Reshaping an antibody against sesame RPP13-like protein 3

The surface covered by this antibody was mostly helical, with acidic side chains lying between patches of leucine and methionine and a stretch of strand at one edge. It belonged to disease resistance RPP13-like protein 3 from Sesamum, possibly a single domain of it. Every structure and binding effect here was computed rather than measured, and any could be mistaken.

Target: MGGIGKSTLPREVYNHVDVAARFECRAWAAVSREFNPKEIIKSLMLQLLDREEKREMLEIMEKSDLQNVKNMLHQQLQGKRYFIVLDDVWQEEAWESLTGAFPDEEAYIEM

Starting antibody Fv: VH: QVQLKQSDAELVKPGASVKISCKASGYVFSIRSIHWVKQKPEQGLDWIGYIFIYNMKTKYNEKFKDKVTLTADKSSSTASMHLNSLTSEDSAVYFCKRTFFNRYYWGQGTTLTVSS VL: DILMTQSHKFMSTSVGDRVSITCKASQDVEDELAWYQQKPGRSPKVLIYSATNRQTGVPDRFTGSGSGTDFTLTISNVQSEDLTDYFCQQDESFPQTFGVGTKLELK

Backbone model:
Amino acid sequence: MGGIGKSTLPREVYNHVDVAARFECRAWAAVSREFNPKEIIKSLMLQLLDREEKREMLEIMEKSDLQNVKNMLHQQLQGKRYFIVLDDVWQEEAWESLTGAFPDEEAYIEM
Amino acid sequence: QVQLKQSDAELVKPGASVKISCKASGYVFSIRSIHWVKQKPEQGLDWIGYIFIYNMKTKYNEKFKDKVTLTADKSSSTASMHLNSLTSEDSAVYFCKRTFFNRYYWGQGTTLTVSS
Amino acid sequence: DILMTQSHKFMSTSVGDRVSITCKASQDVEDELAWYQQKPGRSPKVLIYSATNRQTGVPDRFTGSGSGTDFTLTISNVQSEDLTDYFCQQDESFPQTFGVGTKLELK
């Protein structure tokens, strides 16, 4: 199946120079039907970390529960203009499981 | 805005020890690394090492591992570099720095002068 | 340790000219290469990250190119404020290492 518009269209917007100029950080997670909230938050966290920070945090997040990993992401985004894409989020239940990970500040969340 | 503010210039005698501090503001300090860099006049820069604030894990350039100790205090959002047994070779400007998603932040630098 | 070599410590140019500053890595660093500008008494300022990406707020006249071991910073239409120091840094492996710098001077 070529030409899947959902992921292609948001990716073009995500990579656009205007988004890079407006937002201090960006991250993209693909959300499958077998929704795994911890893996989604972990993926977003890793995109916001430097290479050495990724190495240190990978094992820590693996051993942490979902709430702790959500708190870590919340802290990284606090006070920042951020642009997050949650590709293929089809159900409100999936969004509810991510509650608390995203600060209520100057934010853009695309689903 | 993210800022890294370093302690003032130091004039110290050979053999002494010194602490150079780097206070972070504008972001959550606890899940970040702080890197340190040495610059001697008319010379290139040397990477000293980093401290990862979450678990206080450090990594040092081999050149500096017997000279430098990196620490941090989460409650004051301050990373510190301790230099021991100072000699004239330690006279330099020292920078703290970090990166956040393609943004590079450098402290203003701290000049250390080791003189008798 | 990965050695970063800038072959010219000094380069002379004129306002309006095009100049290219080179940096060679002793090992493959892929695209993990940054270019910095530093004015006397100031902190380094990043111009280029990941070998080719211009940092926000950096003028178009600064261009990074190369990958692997050979990298170039090109300054087109040199301005008087560009007559200062430039150095590269690799972040592929620890320790991070820097070129010794190239000072761009008025001819």
């Amino acid at each position: 199946m070529g030409g899947i518009g959902k992921s292609t269209l948001p990716r073009e917007v995500y990579n656009h120079v205007d988004v890079a100029a407006r937002f201090e950080c960006r991250a993209w997670a693909a959300v499958s039907r077998e929704f795994n909230p911890k893996e989604i938050i972990k993926s977003l966290m890793l995109q916001l970390l430097d290479r050495e920070e990724k190495r240190e945090m990978l094992e820590i997040m693996e051993k942490s529960d979902l709430q702790n990993v959500k708190n870590m992401l919340h802290q990284q985004l606090q006070g920042k203009r951020y642009f997050i894409v949650l590709d293929d989020v089809w159900q409100e239940e999936a969004w509810e499981s991510l509650t608390g990970a995203f600060p209520d500040e100057e934010a853009y969340i695309e689903m | 805005q993210v800022q890294l503010k370093q302690s003032d210039a130091e004039l110290v005698k050979p053999g002494a020890s010194v602490k150079i501090s780097c206070k972070a503001s504008g972001y959550v300090f606890s899940i970040r690394s702080i890197h340190w860099v040495k610059q001697k006049p008319e010379q290139g820069l040397d990477w000293i090492g980093y401290i990862f604030i979450y678990n206080m894990k450090t990594k040092y350039n081999e050149k500096f591992k017997d000279k430098v100790t990196l620490t941090a205090d989460k409650s004051s959002s301050t990373a510190s570099m301790h230099l021991n047994s100072l000699t004239s070779e330690d006279s330099a400007v020292y920078f703290c720095k970090r990166t956040f998603f393609n943004r590079y932040y450098w402290g203003q630098g701290t000049t250390l002068t080791v003189s008798s | 340790d990965i050695l970063m070599t800038q072959s010219h410590k000094f380069m002379s140019t004129s306002v309006g000219d095009r100049v290219s500053i080179t940096c060679k890595a002793s090992q493959d660093v892929e695209d993990e290469l940054a270019w910095y500008q530093q004015k006397p008494g100031r902190s380094p300022k990043v111009l280029i990250y990941s070998a080719t990406n211009r940092q926000t707020g950096v003028p178009d006249r600064f261009t990074g190119s190369g990958s692997g071991t050979d990298f170039t910073l090109t300054i087109s239409n040199v301005q008087s404020e560009d007559l200062t120091d430039y150095f590269c840094q690799q972040d592929e492996s620890f320790p991070q290492t820097f070129g010794v710098g190239t000072k761009l001077e008025l001819k």

Numbering runs sequentially along each chain. Antibody residues are marked heavy or light, and the residues they touch are the target's.

1. We begin with heavy F52V/K57R/F101L. Heavy Phe52 lay against Glu53, Glu56 and Met57, heavy Lys57 paired with Glu56, and heavy Phe101 rested on Cys25 and Arg26. The variant ranked far worse than the start, with no reliable pose. Arginine kept the charge, so losing the broad aromatic rings was the likelier cause.

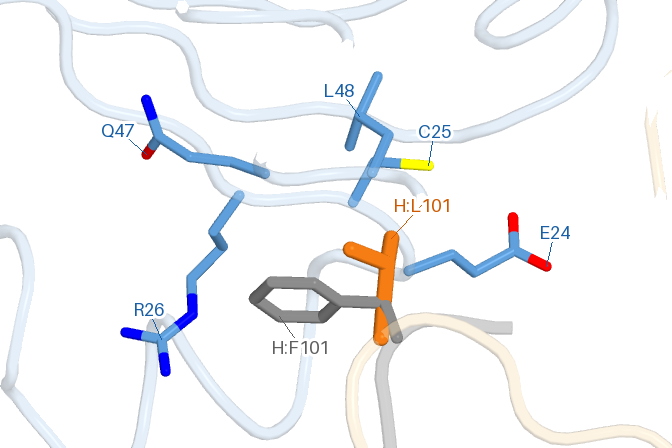
Heavy F101L near target Cys25, Arg26 and Leu48, with the old side chain gray, the new one orange and the target's residues blue. The close-ups each come from a single predicted structure, whose polar contacts are dashed; only those that persist from model to model count as bonds in the text.

2. Next came heavy Y27W/V28A/F52I/Y54R. Heavy Tyr27 grazed Lys80, Val28 touched Gln75, and Phe52 and Tyr54 shared Met57, the tyrosine also reaching Ile60 and Met72. Binding was predicted to be much weaker, and no placement was trustworthy. A charged arginine may have suited that greasy patch poorly.

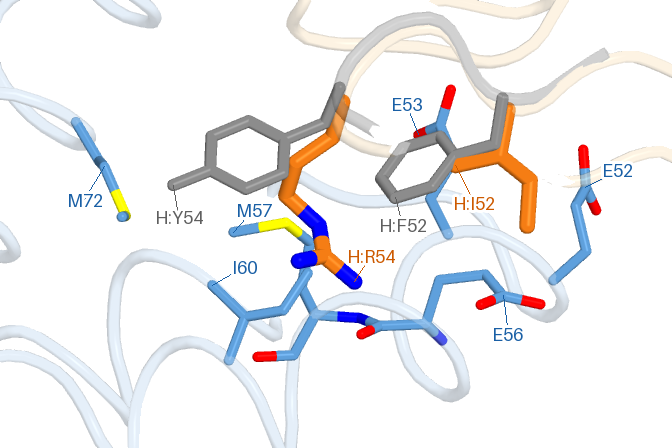
Heavy F52I/Y54R laid onto the earlier pose, near target Glu56, Met57, Ile60 and Met72.

3. In heavy I31L/S33N/R103K, Ile31 had contacted Met57, Met72 and Gln76, Ser33 had hydrogen-bonded to Glu52 and Glu53, and Arg103 had skimmed Ala20, Phe23 and Glu24. These mild-looking edits were computed to be strongly unfavorable. Without a dependable pose, the cause stayed unclear.

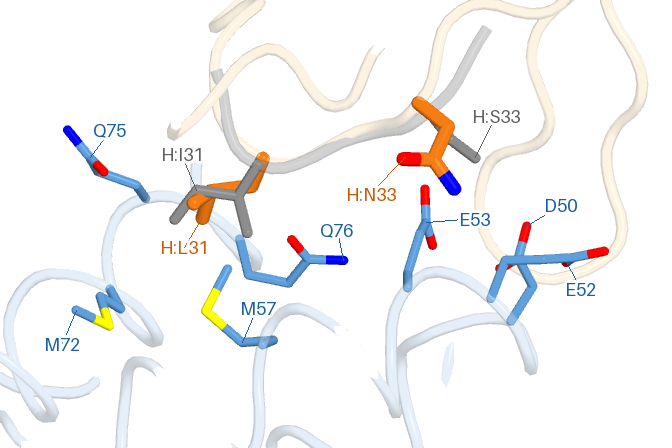
Heavy I31L/S33N beside target Glu52, Glu53, Met57 and Met72.

4. This round combined heavy V28N/I34M with light F94L/Q96H. Heavy Val28 touched Gln75 and light Phe94 touched Glu52, while the other two had no lasting contact. The variant ranked better and became the working design. Light Leu94 still met Glu52, and light His96 added a hydrogen bond to it, although heavy Asn28 only brushed Gln75. Heavy Phe101 also gained a backbone bond to Leu48. The new polar contacts may have helped, but no edit could be credited alone.

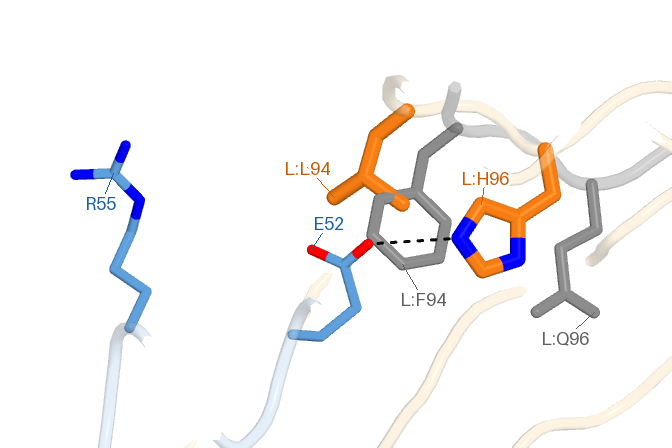
Light F94L/Q96H near target Glu52 and Arg55.

5. Heavy I31F/R32K/F101I came with light D91Q. Heavy Ile31 now met Gln75 and Gln76, heavy Arg32 linked Leu48, Glu53 and Gln76, and heavy Phe101 spanned Cys25, Arg26 and Leu48. Light Asp91 hardly reached Arg51 and Glu52. The set was predicted to impair binding. Heavy Phe31 found Met45, Met57 and Met72, but heavy Lys32 held only Glu53 and heavy Ile101 only Leu48. Lysine probably could not reproduce arginine's spread of hydrogen bonds.

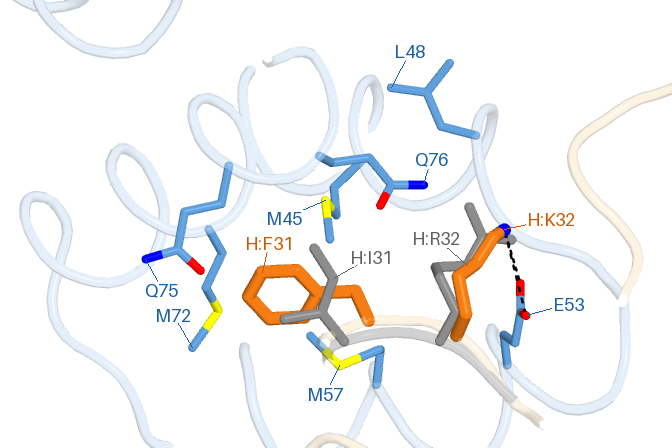
Heavy I31F/R32K among target Leu48, Glu53, Met57, Met72 and Gln76.

6. Heavy Y50K/F101L/R103W altered Tyr50, which met Glu52 and Glu56, Phe101 on the strand, and Arg103, which bonded to the Phe23 backbone. It ranked far below the working design and gave no credible pose. Lysine's attraction to the glutamates apparently could not offset the combined losses.

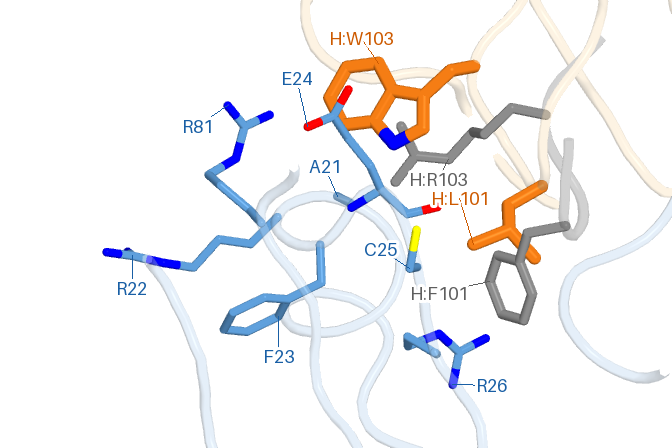
Heavy F101L/R103W near target Phe23, Cys25 and Arg26.

7. Then came heavy S33G/R103I with light L94F. Heavy Ser33 bonded to Asp50 and Glu53, heavy Arg103 to Phe23, and light Leu94 touched Glu52. This variant was predicted to bind more weakly. Light Phe94 kept Glu52, but heavy Gly33 retained only its backbone bond to Glu53 and heavy Ile103 lost touch. Removing hydrogen-bond donors was a plausible cost.

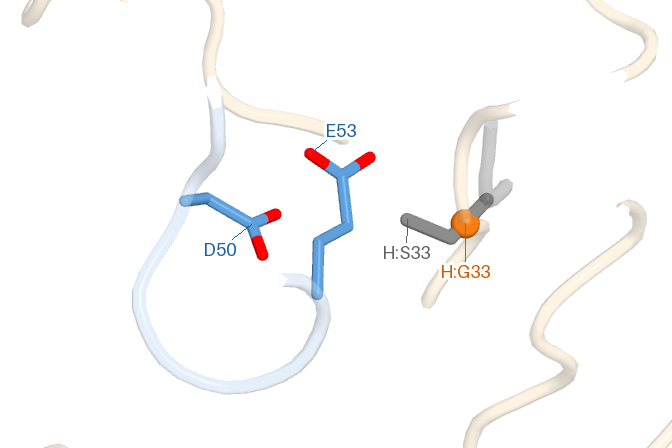
Heavy S33G beside target Asp50 and Glu53.

8. Heavy Y27W/S33N/N102G/R103V revisited Ser33 and Arg103, with those same partners, along with Tyr27 and Asn102, which grazed Lys80 and Arg26 respectively. The combination was predicted to be harmful. Heavy Trp27 settled against Lys80, but Asn33 lost serine's side-chain bonds, and Gly102 and Val103 made no lasting contact. The backbone bond from heavy Phe101 to Leu48 also vanished, suggesting that its loop had shifted.

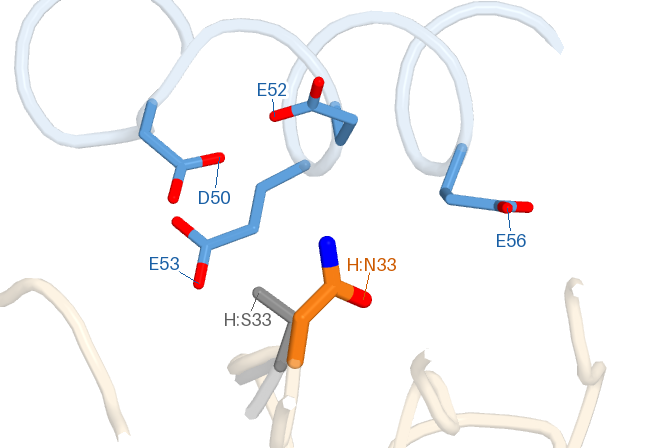
Heavy S33N among target Asp50, Glu52, Glu53 and Glu56.

9. With heavy I31Y/M56G/K57N, the old Ile31 met Gln75 and Gln76, Met56 had no steady partner, and Lys57 formed a salt bridge with Glu56. Predicted binding improved, and this became the working design. Heavy Tyr31 reached Met57 and Met72, while heavy Asn57 hydrogen-bonded to Glu56. Aromatic rings sit well against methionine, which may have contributed, though phenylalanine had reached the same patch without rescuing round 5.

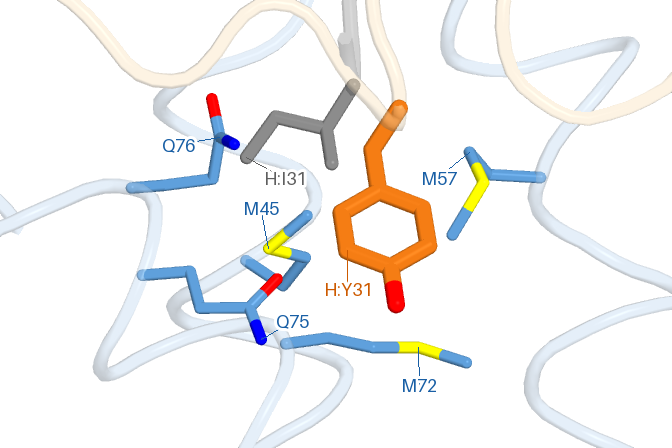
Heavy I31Y near target Met57, Met72, Gln75 and Gln76.

10. Heavy Y50R/F52V was joined by light L94V. Heavy Tyr50 and Phe52 together covered Glu52, Glu53, Glu56 and Met57, and light Leu94 touched Glu52. The variant ranked much worse, its position left uncertain. Even this acidic face seemed to need close packing more than added positive charge.

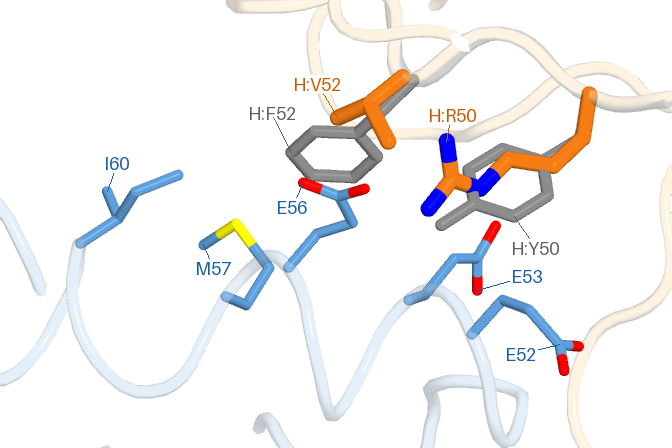
Heavy Y50R/F52V laid onto the earlier pose, near target Glu52, Glu53, Glu56 and Met57.

11. Heavy N57H/T99F replaced Asn57, bonded to Glu56, and Thr99, bonded to Asp50. The pair was predicted to bind more tightly and was carried forward. Heavy His57 preserved the Glu56 bond, while heavy Phe99 spread across Leu48, Leu49 and Asp50, and heavy His35 took up a bond to Asp50. The ring probably buried leucine surface beyond threonine's reach, though it was never tested alone.

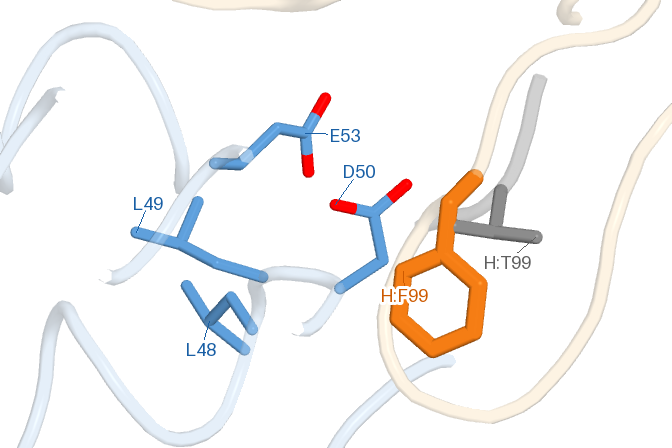
Heavy T99F beside target Leu48, Leu49 and Asp50.

12. In heavy Y50N/F101I, Tyr50 had leaned on Glu52, and Phe101 on Cys25, Arg26 and Leu48. The edits were computed to be very unfavorable. Heavy Asn50 scarcely reached Glu52, and heavy Ile101 touched Glu24 and Cys25 but gave up Leu48 and its backbone bond. Heavy Phe99 lost Leu48 too, suggesting that these neighboring rings supported each other.

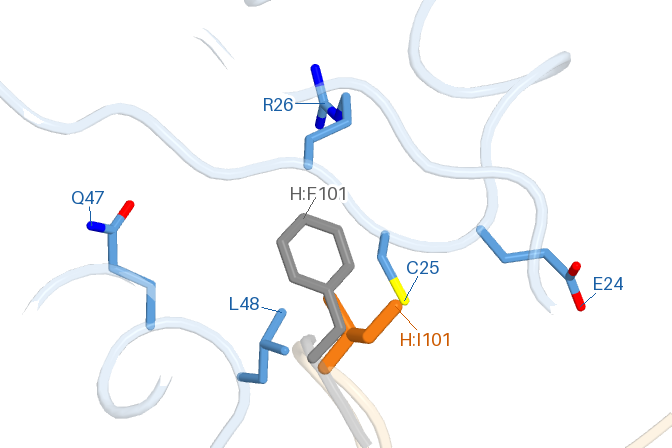
Heavy F101I near target Glu24, Cys25, Arg26 and Leu48.

13. Heavy S33I/F99Y/F100V/F101L changed Ser33, against Glu53, and the phenylalanines around Leu48, of which Phe100 also touched Cys25 and Lys80. Predicted binding was far weaker, with no convincing pose. Disturbing the whole aromatic cluster may have removed a main anchor.

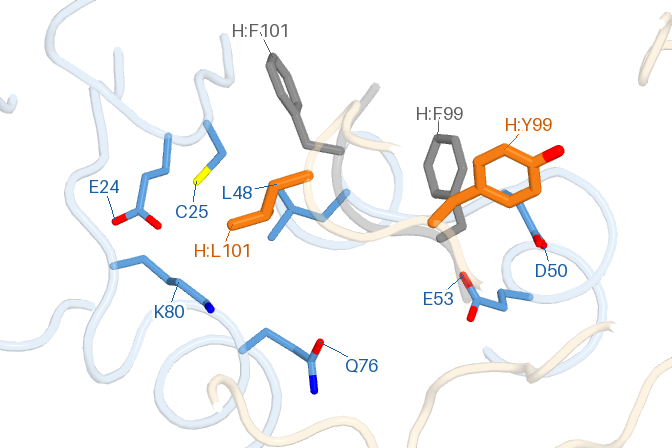
Heavy F99Y/F101L laid onto the earlier pose, near target Cys25, Leu48 and Asp50.

14. Heavy S33H/Y104T accompanied light L94Y. Heavy Ser33 met Glu53, heavy Tyr104 bonded to Asp50, and light Leu94 touched Glu52. The variant ranked far worse. Heavy His33 bonded to Glu52 and Glu56, and light Tyr94 to Glu52, but heavy Thr104 lost Asp50, and contacts with Gln75 and Lys80 slipped elsewhere. The bulkier residues may have displaced the antibody despite their new bonds.

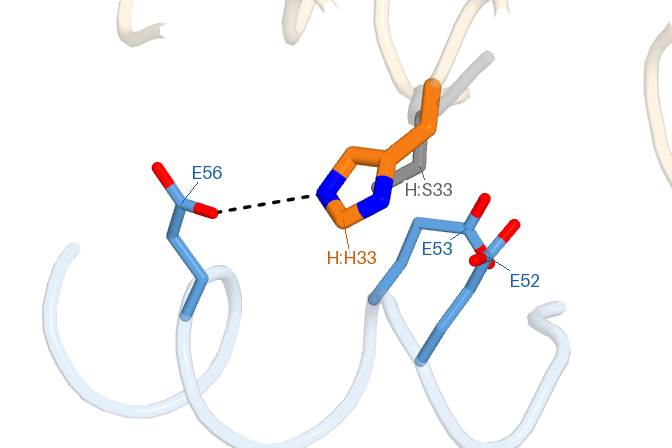
Heavy S33H among target Glu52, Glu53 and Glu56.

15. Heavy F52Y/F101L was paired with light T56W. Heavy Phe52 covered Glu56, Met57 and Ile60, heavy Phe101 bridged the strand and Leu48, and light Thr56 bonded to the Ala20 backbone. These edits were predicted to impair binding severely. Heavy Tyr52 traded Met57 for Glu53, and light Trp56 lost the bond and rested on Ala21. Heavy Leu101 and Phe99 both let go of Leu48, echoing round 12 and perhaps explaining much of the drop.

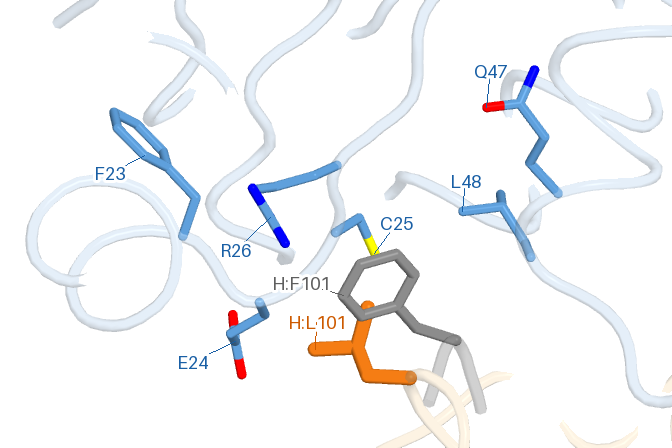
Heavy F101L near target Glu24, Cys25, Arg26 and Leu48.

16. Heavy F99A/F101V replaced Phe99, on Leu48, Leu49 and Asp50, and Phe101, on Cys25, Arg26 and Leu48. The result ranked worse. Heavy Ala99 merely brushed Asp50 and Glu53, while heavy Val101 kept Leu48 but left the strand. Both were probably too short to span the surface the rings had covered.

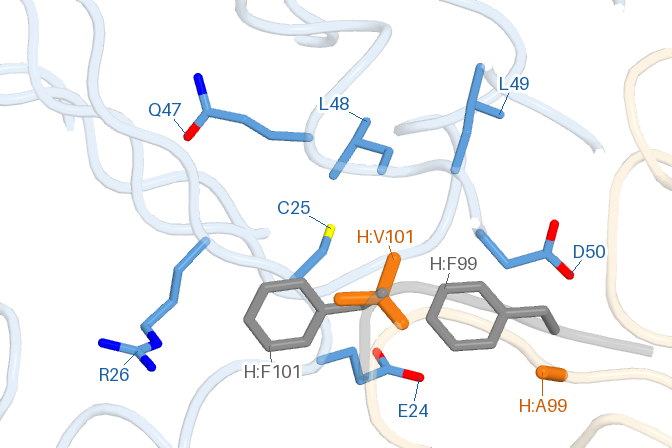
Heavy F99A/F101V near target Cys25, Arg26, Leu48, Leu49 and Asp50.

17. Heavy F99I came with light L94H, altering the ring over Leu48, Leu49 and Asp50 and the leucine against Glu52. The pair was predicted to bind much more weakly. Light His94 gained a bond to Glu52, but heavy Ile99 touched only Asp50. Losing the target leucines likely mattered, though the contacts did not explain why this fared worse than round 16.

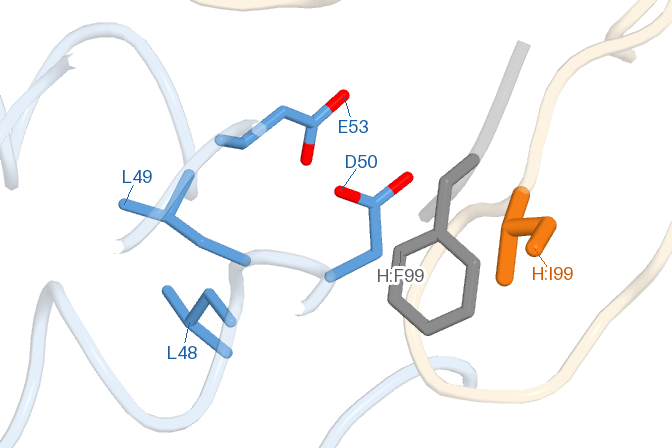
Heavy F99I beside target Leu48, Leu49 and Asp50.

The best design overall was the one from round 11, carrying heavy V28N/I31Y/I34M/M56G/K57H/T99F and light F94L/Q96H. It ranked far better than the start, with moderate confidence in its predicted interface.

Final antibody Fv: VH: QVQLKQSDAELVKPGASVKISCKASGYNFSYRSMHWVKQKPEQGLDWIGYIFIYNGHTKYNEKFKDKVTLTADKSSSTASMHLNSLTSEDSAVYFCKRFFFNRYYWGQGTTLTVSS VL: DILMTQSHKFMSTSVGDRVSITCKASQDVEDELAWYQQKPGRSPKVLIYSATNRQTGVPDRFTGSGSGTDFTLTISNVQSEDLTDYFCQQDESLPHTFGVGTKLELK

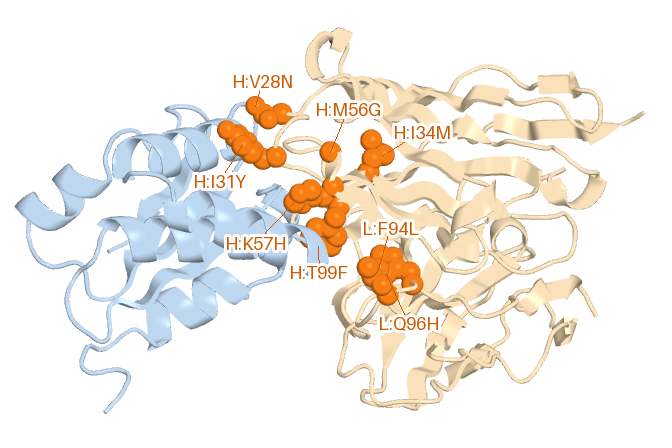
The whole final complex, with the target pale blue, the binder pale orange and side chains that differ from the start as orange spheres.

So what did this target want? The predictions favored aromatic rings on its hydrophobic patches: heavy Phe99, Phe100 and Phe101 around Leu48 and Cys25, and heavy Tyr31, Phe52 and Tyr54 across Met57, Ile60 and Met72. Along the acidic stretch they favored well-placed polar groups, with heavy Arg32 and a small heavy Ser33 at Glu53, heavy His35 and Tyr104 at Asp50, and heavy His57 at Glu56. Heavy Tyr50 and light Leu94 covered Glu52, while light Glu92 paired with Arg51.

The predictions discouraged swapping the rings at heavy 52, 99 and 101 for aliphatic side chains, replacing heavy Tyr50 with a positive charge, and either enlarging or removing the side chain of heavy Ser33. Because edits always came in groups, these preferences remained inferences, with the most repeated support for keeping heavy Phe101.